Q: The target is the NrdI protein of the Bacillus cereus group: MLIIWESKTGNVSRFIEKLPKELKRNALRISQINNKIREKFVLITYTTGFGAIPEEVNSFLEKNYEYLLGVSASGNKNLGDNYAASADKIAAQYAVPILTKFELSGTKNNIIEFMNKINQLKL

The starting nanobody, numbered sequentially rather than by an antibody scheme, is: QLQLVESGGGLVQAGGSLRLSCTASGSADIMGWFRQGPGKEREFVASINLNSGRTYYVDSVKGRFTISRDNAKNTLYLQMNSLKSEDTAVYYCAAGLSGFGPGYEHWGKGTRVTVSS

A model of the two together, with the target as the first chain:
């Protein structure tokens, strides 16, 4: 499974580092991608401001949404309804499932949930 | 094959209201409205998760547009209030099926909305 990701403060980056090496090897950062994506992928992003999709993530998805299978996002539970709301907005805009929402770099349970949800996509 | 038929488009003055309908021939997990204005790419307007009832809107229509569904009639609505000339577009109904992905798989042919100033 191809994983596309972006990070602002390192939280998503550290989440990626907790993944099994097979998945981590297939993780590409949006800022390092020059070409249209031509294979199925999942997205791991962060949330900005008042629950917004980051601009670079939004621009990437406008060009690459055809192969998007699912989304995860980091967020802050102190924002209430805006907690990881970038995932909710992406899921609604592109009709894809939310795989996991996590705070900071995520917990072991967040990693397990992410991996279980990815395996359900393959089935 | 799921079929989606939009209706309710027309000419309306700025500040006015219009209600769009979309009748579906079958079940879906998510339904939404998209629009394509003159010379623009198609953009997301609103959606409703048919299992949870949760709604989402693009920021430019929040507070003015309301998406809803009548389960008995298998019909999706878009209530559009306080219309602006920027809302001029062909509006498309779209649906995504069970299993979450691959996105919105079914689309209507669209209904035209023109907002005159």
């Amino acid at each position: 499974m191809l994983i596309i990701w972006e990070s602002k403060t390192g939280n998503v980056s550290r989440f990626i580092e907790k993944l099994p090496k097979e998945l981590k090897r297939n993780a590409l950062r949006i800022s390092q991608i020059n070409n249209k994506i031509r294979e199925k992928f999942v997205l791991i992003t962060y949330t900005t401001g008042f629950g917004a999709i980051p601009e670079e993530v939004n621009s990437f998805l406008e060009k690459n949404y055809e192969y998007l299978l699912g989304v995860s996002a980091s967020g802050n539970k102190n924002l209430g309804d805006n907690y990881a709301a970038s995932a909710d907005k992406i899921a609604a805009q592109y009709a894809v499932p939310i795989l996991t929402k996590f705070e900071l770099s995520g917990t072991k349970n967040n990693i397990i949930e992410f991996m279980n949800k990815i395996n359900q996509l393959k089935l | 094959q799921l079929q989606l038929v939009e209706s309710g488009g027309g000419l309306v003055q700025a500040g006015g209201s219009l209600r769009l309908s979309c009748t579906a021939s079958g079940s879906a997990d998510i339904m939404g409205w998209f629009r394509q204005g003159p010379g623009k790419e198609r953009e997301f307007v609103a959606s409703i998760n048919l299992n949870s009832g949760r709604t989402y809107y693009v920021d430019s229509v929040k507070g003015r547009f309301t998406i809803s569904r009548d389960n008995a009639k298998n019909t999706l609505y878009l209530q559009m209030n306080s219309l602006k000339s920027e809302d001029t577009a062909v509006y498309y109904c779209a649906a995504g099926l069970s299993g979450f992905g691959p996105g919105y798989e079914h689309w209507g042919k669209g209904t035209r909305v023109t907002v005159s100033s």

A: Every structure and outcome here reflects a computed view of the interface, not a laboratory measurement.

Q: The first candidate is F100R/G101D/Y104H. Binder Phe100 and Gly101 have no steady contact, while Tyr104 hydrogen-bonds to the backbone of target Ala92 and rests against Tyr94 and Ala95. Is this likely to hurt the interaction?

A: Yes, it likely hurts it badly. No reliable pose emerges. Losing the tyrosine's contacts may matter, but the three swaps cannot be separated.

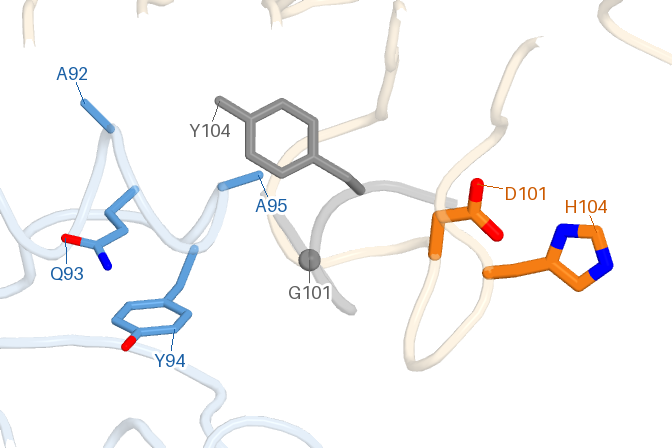
Y104H and G101D overlaid on the earlier pose near target Ala92 to Ala95, with old side chains gray, new ones orange and target residues blue. Each close-up shows one of several predicted models, with close polar atoms joined by dashes; the discussion ignores those that don't recur across predictions.

Q: Binder Tyr56 hydrogen-bonds to target Asp88 and lies against it and Ala92. Suppose Y56V were present. Would the nanobody be a poorer binder?

A: Yes, it is predicted to be poorer, with no dependable placement. In this starting context, the tyrosine's hydrogen bond may help hold the pose.

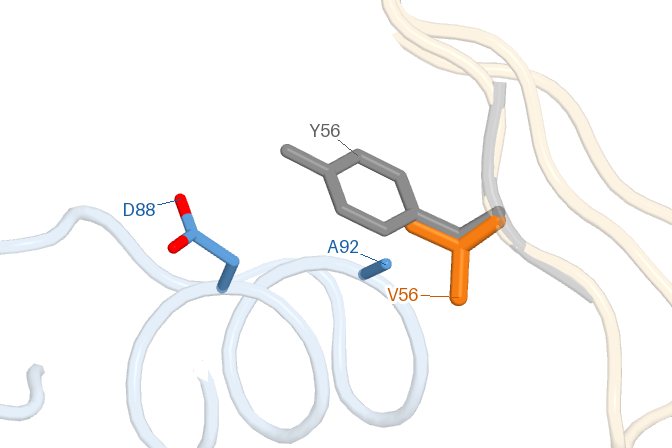
Y56V overlaid on the earlier pose, beside target Asp88 and Ala92.

Q: Binder Leu97 and Phe100 make no lasting contact. Does L97P/F100Y do anything to binding?

A: Yes, it weakens predicted binding and leaves the pose uncertain. Lost contacts cannot explain that, though proline might distort the binder's loop.

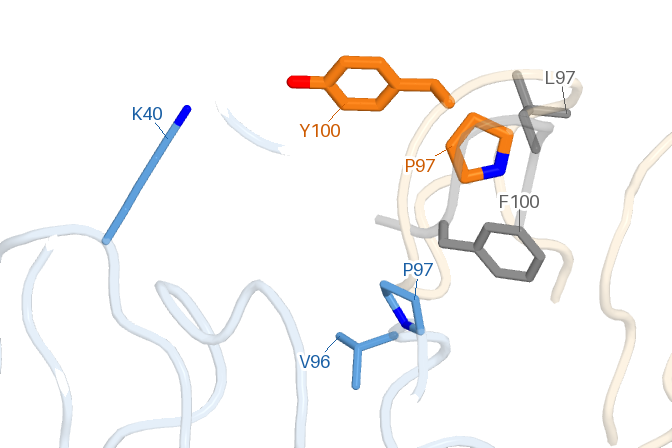
L97P/F100Y overlaid on the earlier pose, near target Lys40, Val96 and Pro97.

Q: S52D/F100R/P102G changes three binder residues without steady contacts. Does it retain, exceed or fall short of the starting design's binding?

A: It exceeds it in the prediction and becomes the working design. The pose shifts, binder Tyr56 now meets target Lys89, and binder Arg100 grazes target Lys122. The new Asp52 and Gly102 find no steady partner. Trading proline for glycine may free the loop, but no swap can be credited alone.

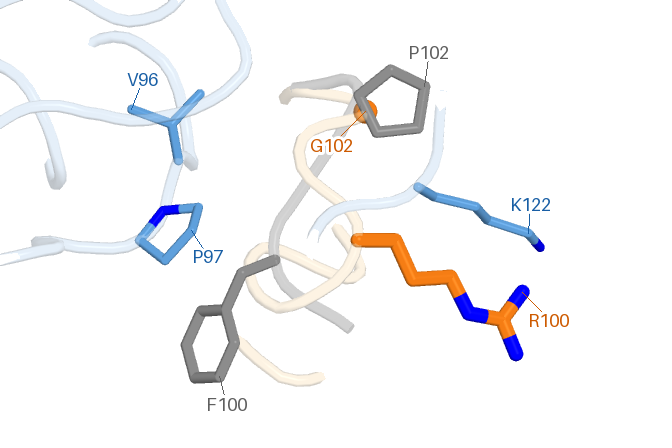
F100R and P102G, with target Val96, Pro97 and Lys122.

Q: Binder Gly103 shares a backbone hydrogen bond with target Ala95. Is G103I likely to hurt?

A: Yes, a large loss is predicted, and no convincing pose remains. Such a close backbone approach may need glycine's small size and flexibility.

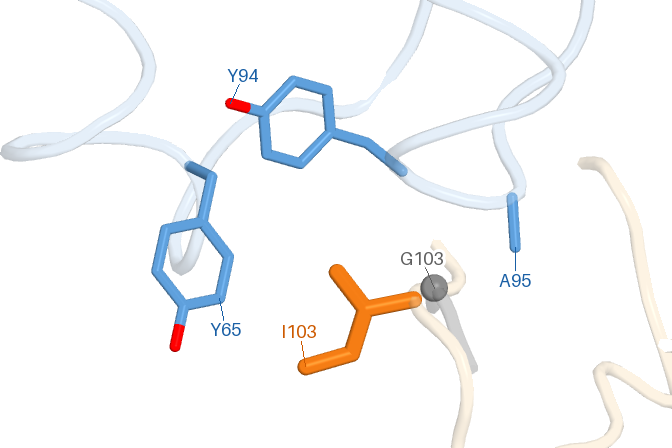
G103I, with target Tyr65, Tyr94 and Ala95.

Q: Suppose G101Y/G103V were present, replacing that same glycine and binder Gly101, which brushes target Leu68, Leu69, Val96 and Pro97. Would binding be poorer?

A: Yes, it is expected to be far poorer. The nanobody cannot be placed reliably, perhaps because larger side chains crowd or stiffen the loop.

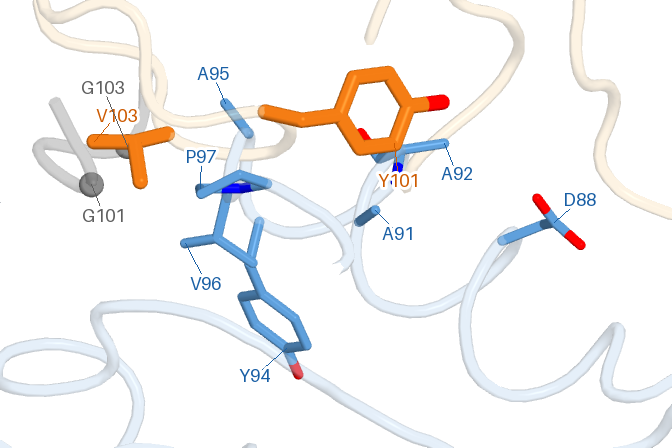
G101Y/G103V overlaid on the earlier pose, near target Asp88, Ala91, Ala92 and Tyr94 to Pro97.

Q: In the working design, Tyr56 sits against target Lys89 and Ala92. Does Y56V do anything here?

A: Yes, it strengthens modelled binding and is carried forward. Valine keeps both contacts. The tyrosine has already lost its hydrogen bond to target Asp88 in this pose, which may explain why a swap that hurts the starting design now helps.

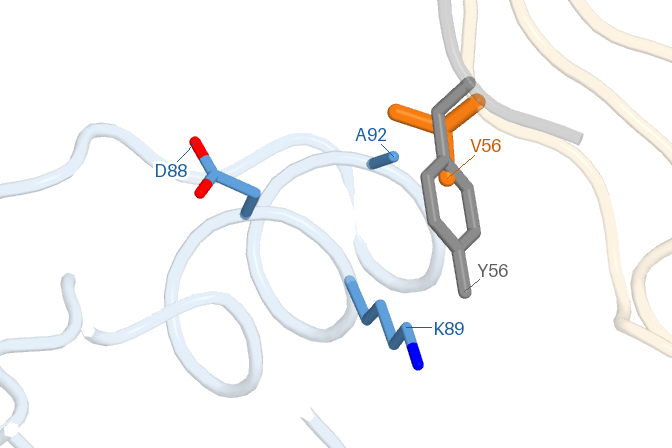
Y56V, with target Asp88, Lys89 and Ala92.

Q: Next is I30W/L97P/G102P. Binder Ile30 leans on target Ala95, binder Gly102 skims it, and Leu97 has no steady partner. Does this candidate match, exceed or fall short of the working design?

A: It is predicted to fall far short, without a trustworthy pose. Two prolines could constrain the loop, although their effect is mixed with tryptophan's.

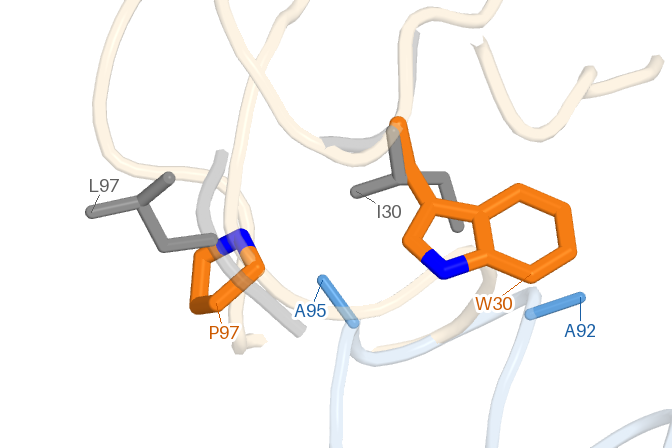
I30W and L97P overlaid on the earlier pose, near target Ala92 and Ala95.

Q: Binder Arg100 currently has no stable contact. Is R100Y likely to hurt?

A: Yes, it likely hurts a great deal. The tyrosine only grazes target Pro97, Gln120 and Leu121, and these contacts do not explain the loss.

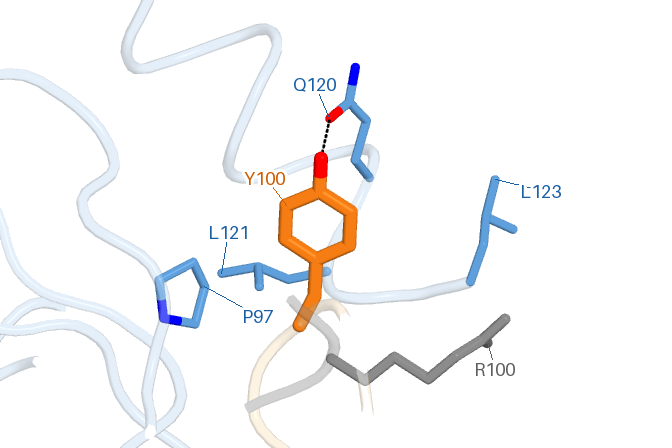
R100Y, with target Pro97, Gln120, Leu121 and Leu123.

Q: Suppose I30W/R54L/L97P were present. Binder Arg54 forms a salt bridge with target Asp88, binder Ile30 touches target Ala95, and binder Leu97 lacks a steady contact. Would the nanobody bind more poorly?

A: Yes, far more poorly by prediction, with no settled pose. The lost salt bridge, the added bulk or the proline could be responsible.

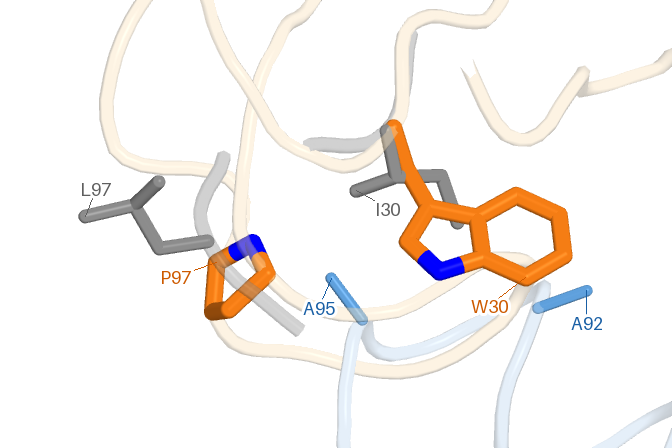
I30W and L97P from the triple swap, overlaid on the earlier pose near target Ala92 and Ala95.

Q: I30W/L97P keeps binder Arg54, changing only the isoleucine against target Ala95 and the unengaged leucine. Does it affect binding?

A: Yes, it sharply weakens computed binding, again with an unresolved pose. The drop therefore does not require removing the arginine.

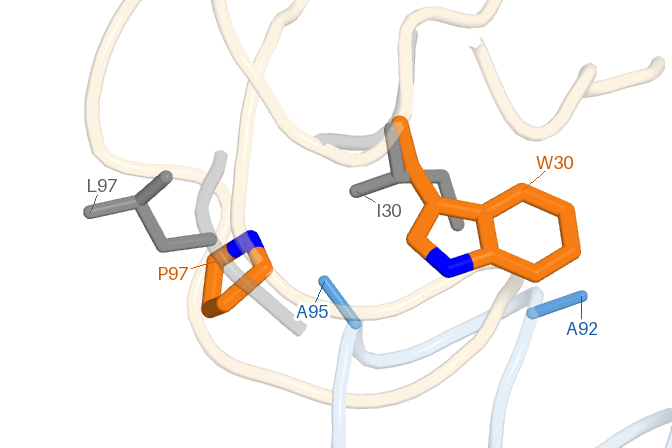
I30W/L97P overlaid on the earlier pose, beside target Ala92 and Ala95.

Q: I30W/R54L changes the binder's contact with target Ala95 and its salt bridge to target Asp88. Does it retain, exceed or fall short of the working design's binding?

A: It far exceeds it in the prediction and becomes the working design. Binder Trp30 covers target Ala91, Ala92 and Ala95 and hydrogen-bonds to the Val96 backbone. Small alanines plausibly leave room for its broad ring. Binder Leu54 and Val56 both lie against target Asp88.

The pose also shifts: binder Gly102 gains backbone hydrogen bonds with target Tyr65 and Leu68, while binder Gly103 loses its bond with target Ala95. Neither swap is isolated. However, the same pair with L97P fares very badly, which implicates that proline in the earlier loss.

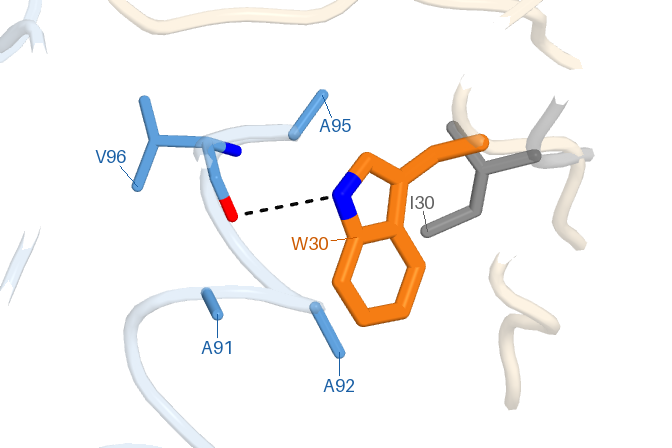
I30W, with target Ala91, Ala92, Ala95 and Val96.

Q: L97W/G102L replaces binder Leu97, which now brushes target Ala95, and the glycine bonded to target Tyr65 and Leu68. Is it likely to hurt?

A: Yes, it likely does. Binder Trp97 still only brushes Ala95, and Leu102 trades the backbone bonds for a glancing contact with target Glu66. Binder Gly103 loses a backbone bond with target Tyr94. New packing of binder Ser98 on target Pro97, and binder Tyr104 on target Gln93, apparently cannot compensate.

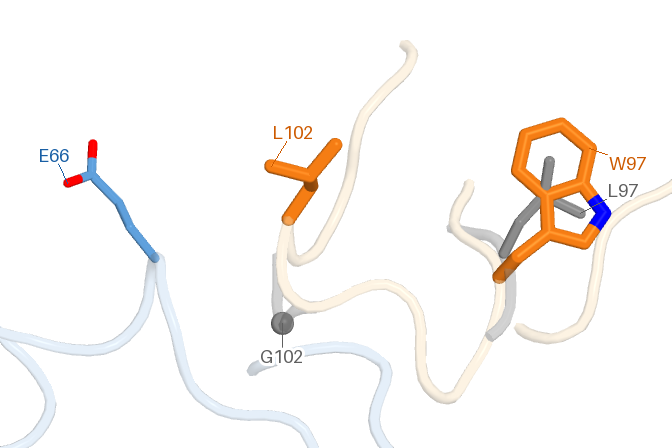
L97W/G102L near target Glu66, with the old binder overlaid on the new pose.

Q: Binder Leu54 rests on target Asp88. Binder Tyr104 hydrogen-bonds to the backbone of target Ala92 and contacts Ala92, Tyr94 and Ala95. With L54I/Y104G, would binding be poorer?

A: Yes, it is predicted to be much poorer, with no clear pose. Removing the aromatic ring is a plausible cause, though isoleucine may contribute.

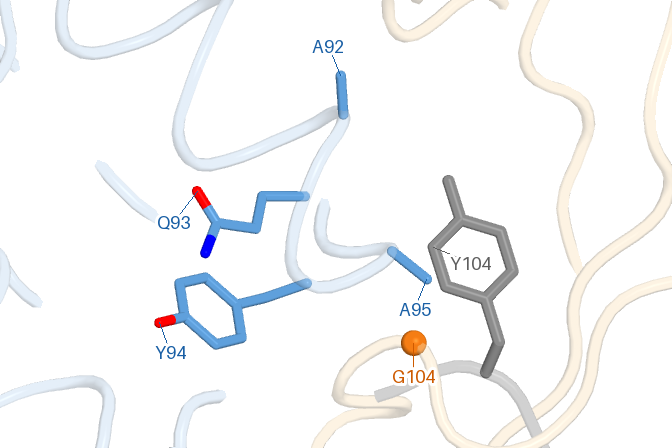
Y104G, with target Ala92, Gln93, Tyr94 and Ala95.

Q: Consider W30L/L54I/R100W. Binder Trp30 covers the target's alanines and bonds to its Val96, binder Leu54 meets target Asp88, and the backbone of binder Arg100 hydrogen-bonds to target Lys40. Does binding change?

A: Yes, it is expected to weaken greatly, and no reliable arrangement appears. Leucine lacks tryptophan's breadth and side-chain hydrogen bond donor, but any of these swaps could matter.

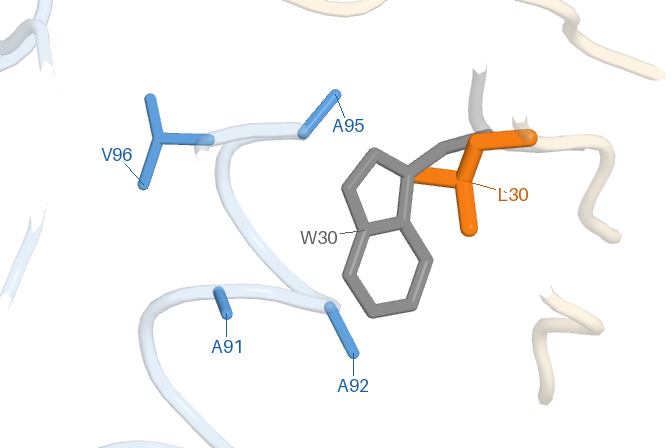
W30L, with target Ala91, Ala92, Ala95 and Val96.

Q: Binder Gly101 lightly touches target Lys40, Tyr65, Glu66, Leu68 and Leu69, and binder Gly103 shares a backbone bond with target Tyr94. How does G101P/G103A compare with the working design?

A: Its predicted binding falls far short. The proline meets target Lys40, and the alanine meets target Tyr65 while keeping the Tyr94 bond. Yet binder Gly102 loses its backbone bond with Tyr65, suggesting that loop shape matters more than added packing.

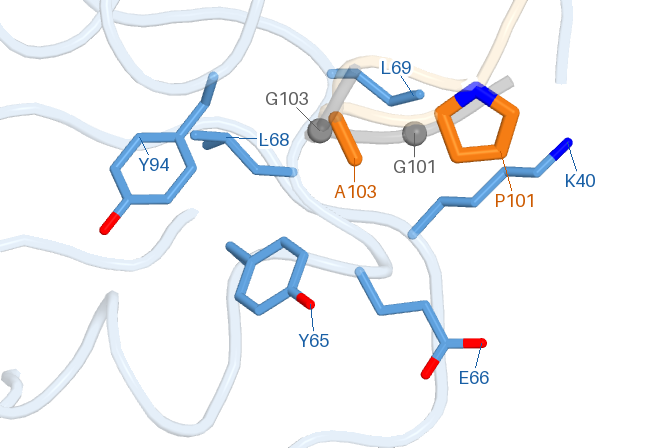
G101P/G103A, with target Lys40, Tyr65, Glu66, Leu68, Leu69 and Tyr94.

Q: L54V/Y104F shortens the leucine against target Asp88 and removes the hydroxyl from the tyrosine engaging target Ala92, Tyr94 and Ala95. Is it likely to hurt?

A: Yes, it likely hurts severely. Binder Val54 has no steady contact, and Phe104 keeps only target Ala95, without the Ala92 hydrogen bond. Binder Trp30 also loses its bond to target Val96. Binder Ser47 and Gly102 gain bonds to the backbones of target Ala92 and Glu66, respectively, seemingly too little in return. Both reach and the hydroxyl may matter.

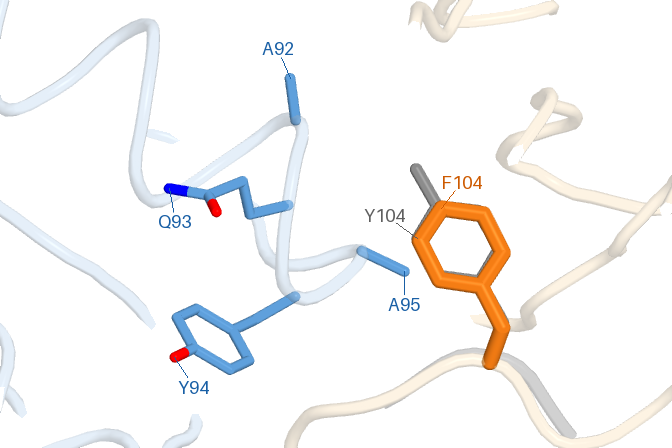
Y104F, with target Ala92, Gln93, Tyr94 and Ala95.

Q: Which design is best overall?

A: The one carrying I30W/S52D/R54L/Y56V/F100R/P102G, which has a confidently modelled interface and far better predicted binding than the start: QLQLVESGGGLVQAGGSLRLSCTASGSADWMGWFRQGPGKEREFVASINLNDGLTVYVDSVKGRFTISRDNAKNTLYLQMNSLKSEDTAVYYCAAGLSGRGGGYEHWGKGTRVTVSS

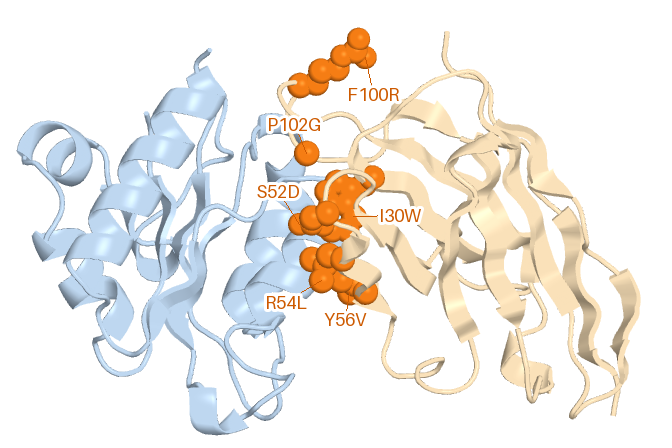
The final complex, with the target pale blue, the binder pale orange and side chains changed from the start as orange spheres.

Q: What does this target want from a binder?

A: The predictions favor covering the target's helix from Asp88 to Tyr94 and the loop just beyond. Binder Trp30 and Tyr104 supply aromatic rings that also hydrogen-bond to the target's backbone, while binder Phe44 lies against target Ala92 and Gln93. Aliphatic side chains complete the packing, with leucine at 54 reaching target Asp88 and valine at 56 meeting Asp88, Lys89 and Ala92.

They also favor arginine at binder position 100 followed by three glycines, a stretch whose backbone bonds to target Lys40, Tyr65, Leu68 and Tyr94. They disfavor proline at 97, tyrosine at 100, and bulk or rigidity at 101 to 103. Candidates that shrink binder Trp30 or replace Leu54 or Tyr104 also fare poorly, although those swaps appear only in combinations.